# Side-chain replacements in a minibinder against cytokinin riboside 5'-monophosphate phosphoribohydrolase

The target is a bacterial cytokinin riboside 5'-monophosphate phosphoribohydrolase.

Target sequence: MQSNSPQHDQTNTNDLLAYEDVNFLRREELRGARLELEFTKADLGMRDHGILSTVVVFGSARFKEDHPYYQQAQELGRIVSERGGALNPTNGTHHNVICTGGGPGIMEAANRGAHEAGAKNIGLNIVLPHEQHINPYVTPGLSFQFQYFALRKMHFAMRANALVAFPGGFGTLDELFDILTLKQTGKASGMPIILLGKGFWENLINFDILIEHGTISPKDVAHFIIVDTPEEAWQVMVDHGLQTSLPTKAV

Starting binder sequence: MTLKEKVKADLEEVSERNGGKLTILEFFRVFRTHFKRADESGDYDDEEDSNEVVQKILMDLWFEFILSQ

Folding the sequences together gives this model.
Amino acid sequence: MQSNSPQHDQTNTNDLLAYEDVNFLRREELRGARLELEFTKADLGMRDHGILSTVVVFGSARFKEDHPYYQQAQELGRIVSERGGALNPTNGTHHNVICTGGGPGIMEAANRGAHEAGAKNIGLNIVLPHEQHINPYVTPGLSFQFQYFALRKMHFAMRANALVAFPGGFGTLDELFDILTLKQTGKASGMPIILLGKGFWENLINFDILIEHGTISPKDVAHFIIVDTPEEAWQVMVDHGLQTSLPTKAV
Amino acid sequence: MTLKEKVKADLEEVSERNGGKLTILEFFRVFRTHFKRADESGDYDDEEDSNEVVQKILMDLWFEFILSQ
């Protein structure tokens, strides 16, 4: 006779509302609902903080504070924050907020530069075994965990006014080529893709050979701009019409 | 028809009813229905990793129907 057992109540989640029942929400049958919740949580979190647009920064997780690329990413984070409309919101909206994967290295440096400038900044983290490191500079409330790579990529793309890729490994290249493919198909047009580190990028990818073999066209190469400094990256954004505030009616 | 083609057809039907527009809520509602059916039948186009199939279809159709609006 198991009636009146207090321990039955401790293990029974039927007394919880469905959205309070973590074990229910984790069921395989609820995957579609979890996808929607994961997308929406980040979307609402950014809306609640007034995030209108972002500048996305990718790069190696391995560079430390004393590396020149770390220092340049930190400077870029500061420059974009000070000049791009993240600090002085118009009607409660923040423009060109620094957005990274929230990890170490270049991502940390960019978030750090924004943080030290006093600006909100974003980390779109992926849940991986043994590799989760959320850098301490991401704004509280703007660090989002993703189980699903597709949703994380959606959130990178949907608010981005620019993408800046620093030198990095396969993870950086994976993100870069995903975005280049979107631009090639016209689905993310208008966003400059900036490759910072001329020596690295020109030696890593021989775009002329790709054109020679007919695997890409010269138009495809025009989707990105190679620069060497954070100031050059900023100038490319300005030259592409970076919107730093909402338009006001001129009289 | 592949799973992606089935989902796409329903998204097109919903979009046509709404005058060529599709909300993110409607988008996920269609996906939940199809992924529930696929999970029950095991029909993921003979692919072994259902999470990869789900994510690829989700991302491709989100770009096509939501971002492109």

All structures and binding outcomes here come from computation, not measurement.

1. The first variant is F28L/D39E, both in binder helix 2. In the parent sequence, Phe28 rests against target Leu35, Glu36 and Phe39, while Asp39 forms a salt bridge with target Arg31. The variant is predicted to bind far worse. No reliable pose emerges, and the effects of the two replacements cannot be separated.

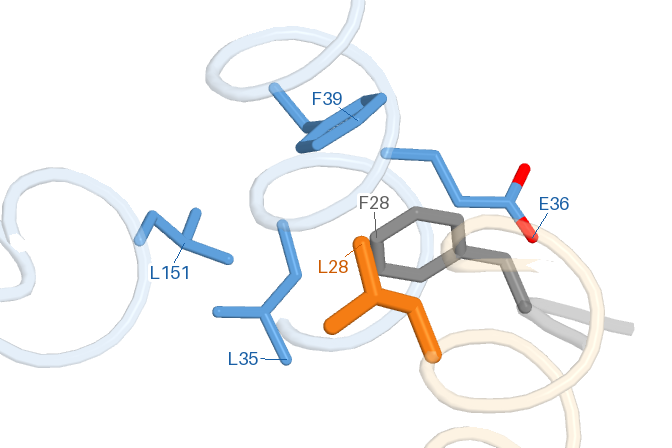
F28L is shown with the old side chain gray, the new one orange, and target Leu35, Glu36, Phe39 and Leu151 blue. The close-ups each come from a single predicted structure, whose polar contacts are dashed; the text counts only contacts that most of the models share.

2. L67V shortens a helix 3 leucine that grazes target Met158 and Lys187. Computed binding goes down. The binder's placement is uncertain, but valine's shorter reach and lower helix propensity are plausible causes.

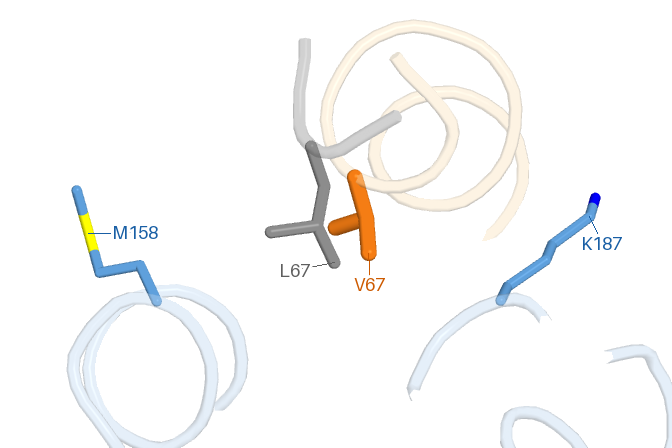
L67V is shown with target Met158 and Lys187.

3. F28V puts a small, branched side chain in place of the ring lying on target Leu35, Glu36 and Phe39. It comes out far behind in the prediction. There is no dependable pose to inspect, though valine probably cannot cover the same surface.

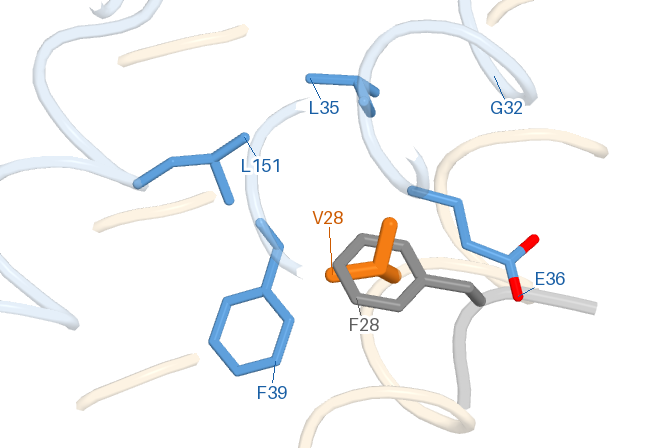
F28V appears beside target Leu35, Glu36 and Phe39.

4. W62V replaces the helix 3 tryptophan that contacts target Phe39, Met154 and Met158. This is predicted to weaken binding greatly. The complex cannot be modelled with confidence, perhaps because valine leaves much of this hydrophobic patch uncovered.

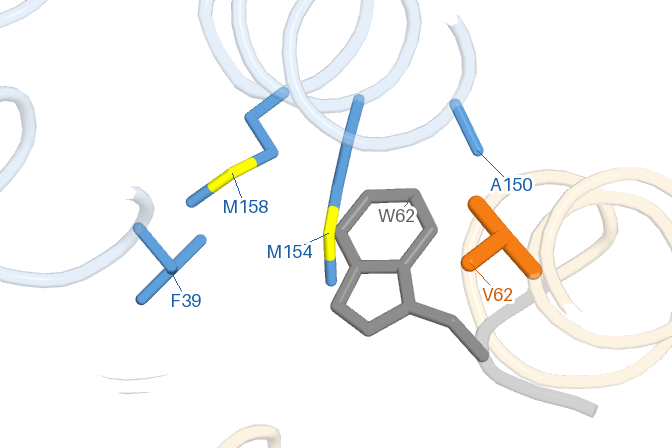
W62V is drawn with target Phe39, Met154 and Met158.

5. F28I substitutes isoleucine for the ring that meets target Leu35, Glu36 and Phe39. The replacement is expected to hurt, and again no trustworthy pose results. The loss is smaller than with valine, which suggests that hydrophobic bulk makes up only partly for a flat aromatic face.

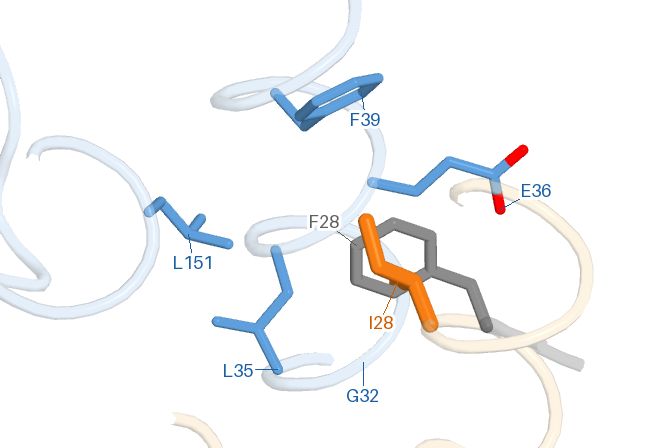
F28I is shown near target Leu35, Glu36 and Phe39.

6. W62F exchanges the tryptophan on target Phe39, Met154 and Met158 for a smaller aromatic residue. Computed binding is about the same, and the parent sequence is kept. Phenylalanine reaches the same target residues, so a single ring seems sufficient where valine is not.

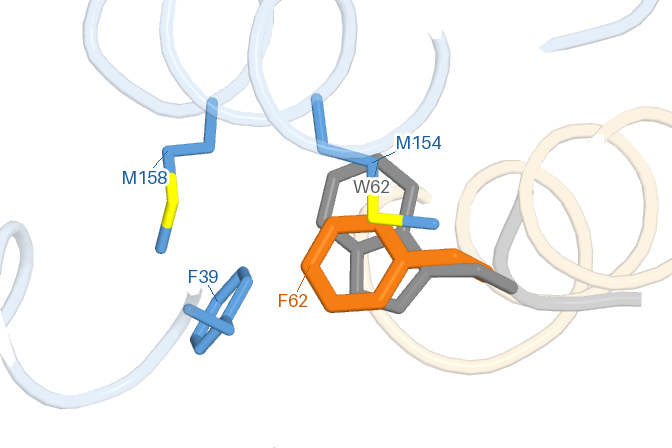
W62F appears with target Phe39, Met154 and Met158.

7. L67F enlarges the leucine that only brushes target Met158 and Lys187. The variant comes out ahead in the prediction and becomes the parent sequence. Phe67 settles against both residues and also target Ala157, probably turning a loose edge into a packed one.

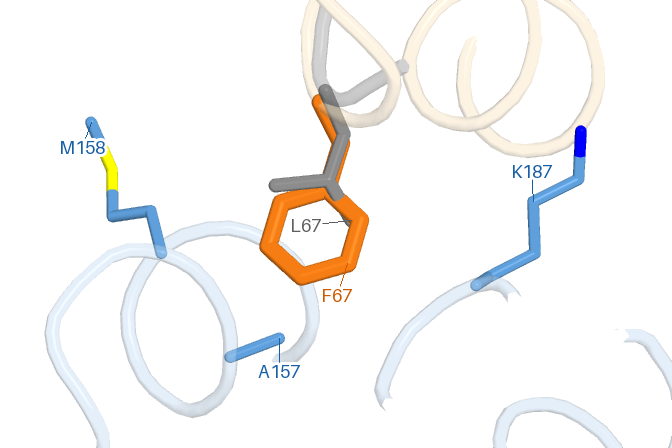
L67F is drawn beside target Ala157, Met158 and Lys187.

8. Q55V/W62F alters two helix 3 positions. Gln55 lies against target Tyr148 and Ala150 and hydrogen-bonds to the backbone of Phe149 and Ala150, while Trp62 covers target Phe39, Met154 and Met158. Computed binding drops sharply, and no reliable pose is found. Since W62F alone is neutral in the earlier parent sequence, suspicion falls on Q55V, as valine's side chain cannot form hydrogen bonds.

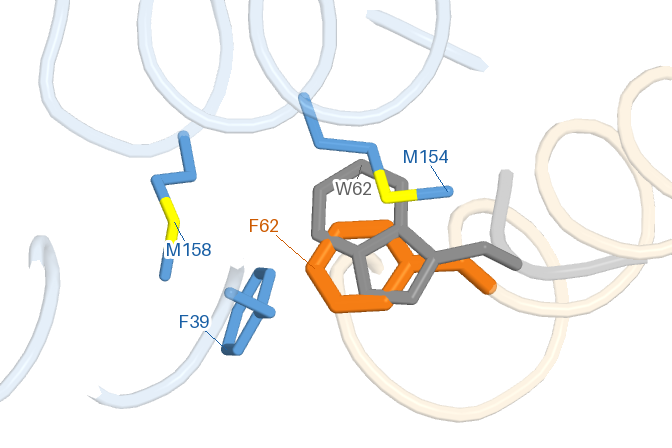
The W62F replacement of this variant is shown with target Phe39, Met154 and Met158.

9. D39I/D49L removes two binder carboxylates: Asp39, paired with target Arg31, and Asp49, a loop residue without a steady target contact. The pair is predicted to strengthen binding, and both are carried forward. Ile39 lightly touches target Glu28 and Glu29, and the Leu49 backbone hydrogen-bonds to target Arg31. That arginine loses its hydrogen bonds to binder Tyr44 and Ser50 but gains packing from binder Phe35 and Asn51, while binder Phe31 meets target Leu35. This rearrangement, with less negative charge near the target glutamates, may outweigh the lost salt bridge.

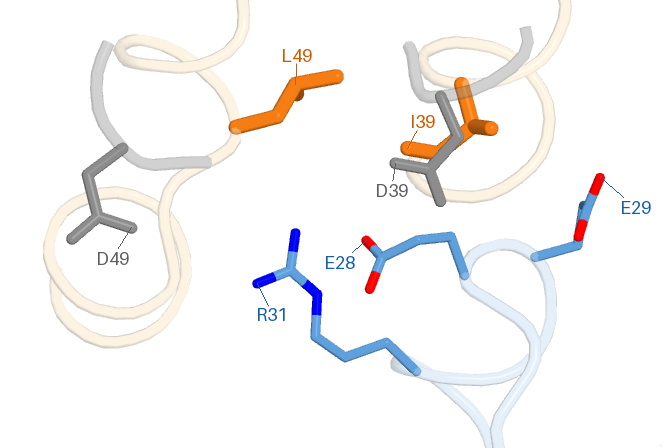
D39I/D49L appears with target Glu28, Glu29 and Arg31.

10. F35H/Q55F changes the helix 2 phenylalanine that leans on target Arg31 and the glutamine bonded to the target backbone at Phe149 and Ala150. The variant falls far behind in the prediction. His35 still contacts the arginine, and Phe55 meets target Leu35 and Tyr148, but the backbone hydrogen bonds are gone. Binder Asn51 and Leu58 also lose packing against target Arg31 and Leu35, respectively. As in variant 8, losing the glutamine amide is a likely cause, though it is not isolated.

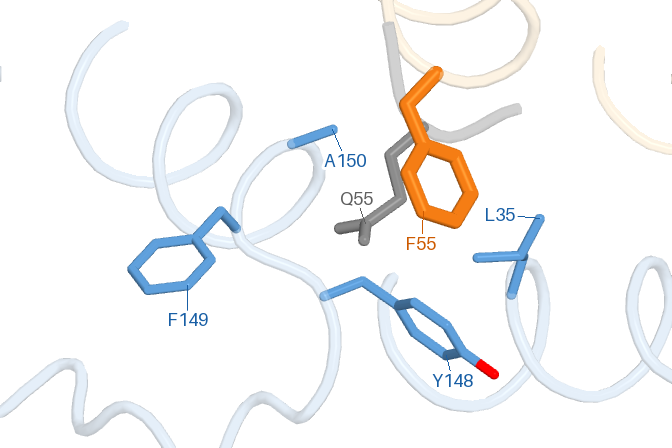
Q55F is shown with target Leu35, Tyr148, Phe149 and Ala150.

11. W62F/F67L shrinks Trp62, on target Phe39, Met154 and Met158, and Phe67, on target Ala157, Met158, Lys187 and Ala188. Predicted binding holds about level, so the parent sequence stays. Phe62 keeps target Phe39 and Met154, Leu67 contacts Met158, and binder Arg32 gains target Ala33. The contacts do not explain why undoing L67F costs so little here.

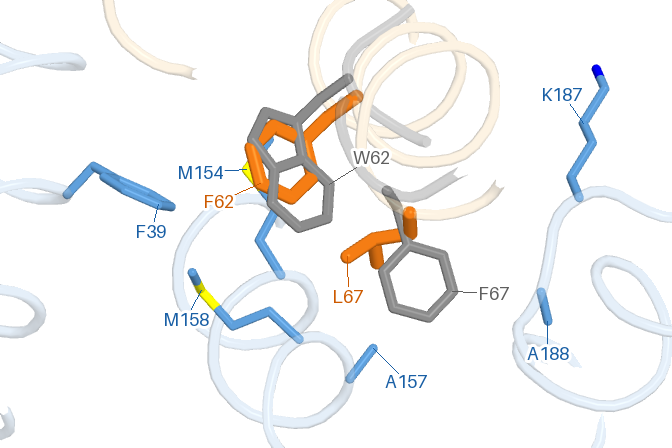
W62F/F67L is drawn with target Phe39, Met154, Ala157, Met158, Lys187 and Ala188.

12. I39N puts a polar amide where isoleucine skims target Glu28 and Glu29. The variant is predicted to bind worse. Asn39 retains only a faint contact with Glu28, while binder Arg32 picks up target Ala33. These shifts explain little, and asparagine's poor helix propensity may matter more.

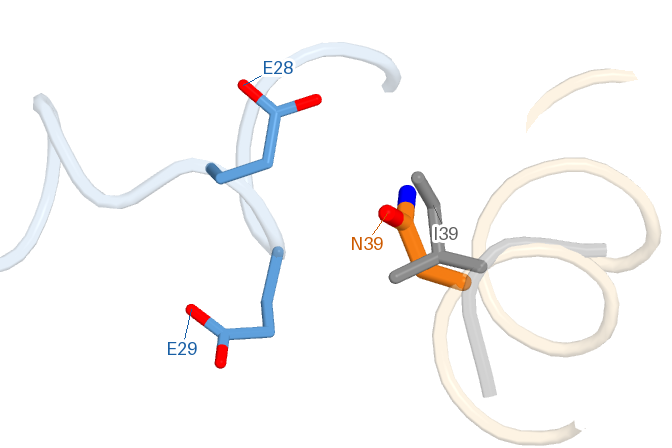
I39N appears beside target Glu28 and Glu29.

13. F35L/M59L brings leucine to Phe35, which sits on target Arg31, and to helix 3 Met59, which sits on target Ala150 and Lys153. Computed binding goes up, and both replacements join the parent sequence. Binder Leu35 keeps the arginine contact, Leu59 adds target Met154, and binder Glu40 reaches target Glu29, although binder Phe31 and Asn51 lose packing. A branched side chain may fit better at position 59, but neither replacement is tested alone.

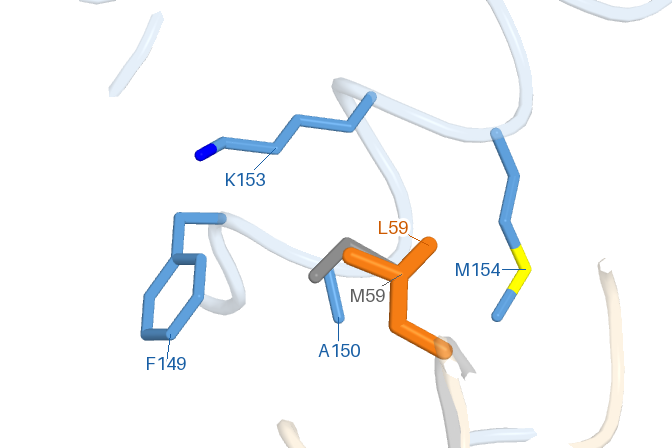
M59L is shown with target Phe149, Ala150, Lys153 and Met154.

14. F28V is applied to the current parent sequence, where the ring contacts target Glu36 and Phe39. It is expected to hurt badly. Val28 reaches only Glu36, and binder Glu40 and Leu59 lose their newly gained contacts. The ring therefore seems to steady the wider interface as well as cover target Phe39.

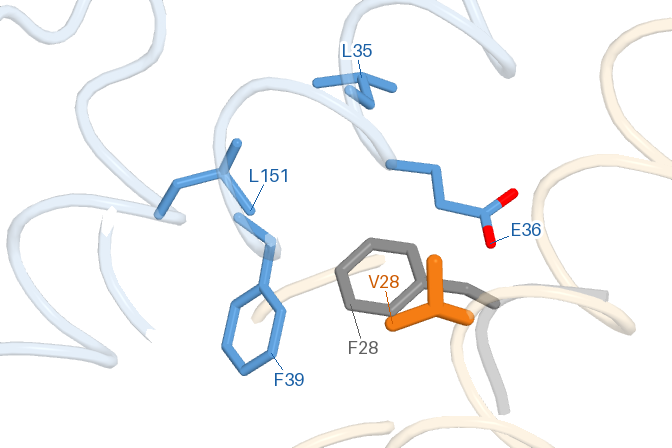
F28V is drawn with target Leu35, Glu36, Phe39 and Leu151.

15. L49D restores aspartate at the loop position whose backbone hydrogen-bonds to target Arg31. The variant comes out behind in the prediction. Asp49 makes no lasting target contact. Because the lost bond involves the backbone, leucine probably acts indirectly, by favoring a suitable loop shape.

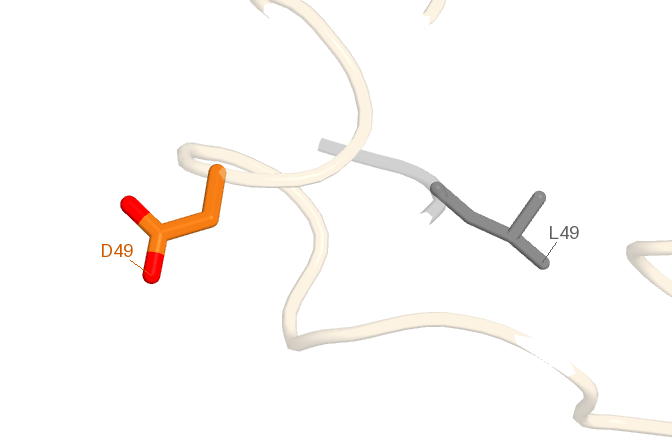
L49D is shown with the old binder laid onto the new pose and no target residue close enough to draw.

16. S50E/F63V changes a loop serine that grazes target Arg31 and a helix 3 phenylalanine resting on target Ala157 and Leu182. Computed binding is essentially unchanged, and neither replacement is kept. Glu50 remains at the fringe of the arginine, while Val63 contacts target Leu182 and Thr185. Binder Asn51 regains packing on target Arg31 as binder Leu59 loses target Ala150, so gains and losses may cancel.

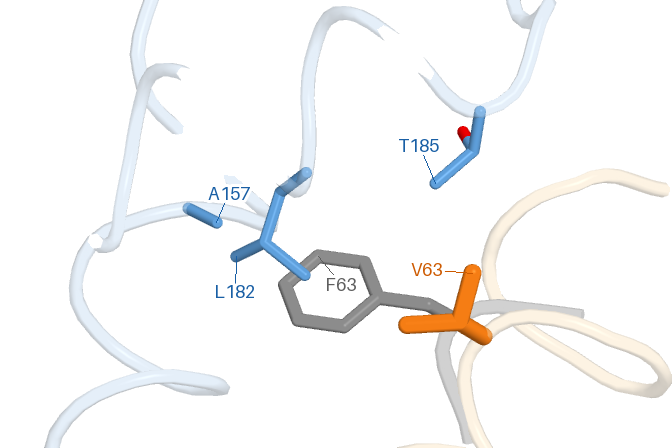
F63V appears with target Ala157, Leu182 and Thr185.

The best design overall is variant 13, which carries F35L/D39I/D49L/M59L/L67F. It is predicted to bind far better than the start, with a confidently modelled interface.

Final binder sequence: MTLKEKVKADLEEVSERNGGKLTILEFFRVFRTHLKRAIESGDYDDEELSNEVVQKILLDLWFEFIFSQ

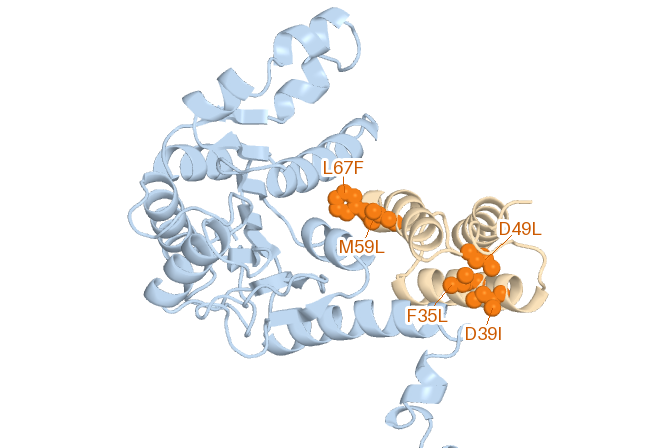
The final complex is shown with the target pale blue, the binder pale orange and the side chains that differ from the start as orange spheres.

Against this target, the predictions favor aromatic side chains over the hydrophobic surface formed by target Phe39, Met154 and Met158: phenylalanine at binder position 28, and tryptophan or phenylalanine at 62. Binder Ile24, Leu58 and Leu59 extend this packing. Phenylalanine is favored at 67, although its advantage seems to depend on context, while position 63 appears more tolerant.

Among polar contacts, the predictions favor keeping binder Gln55 bonded to the target backbone at Phe149 and Ala150, and the best design retains a salt bridge from binder Arg32 to target Glu36. Target Arg31 is held by binder Leu35, Asn51 and the Leu49 backbone, with binder Ile39 nearby on target Glu28. The choices to avoid, as modelled, are aliphatic residues at binder position 28, valine at 62 or 67, asparagine at 39, aspartate at 49 and, judging from paired replacements, nonpolar residues at 55.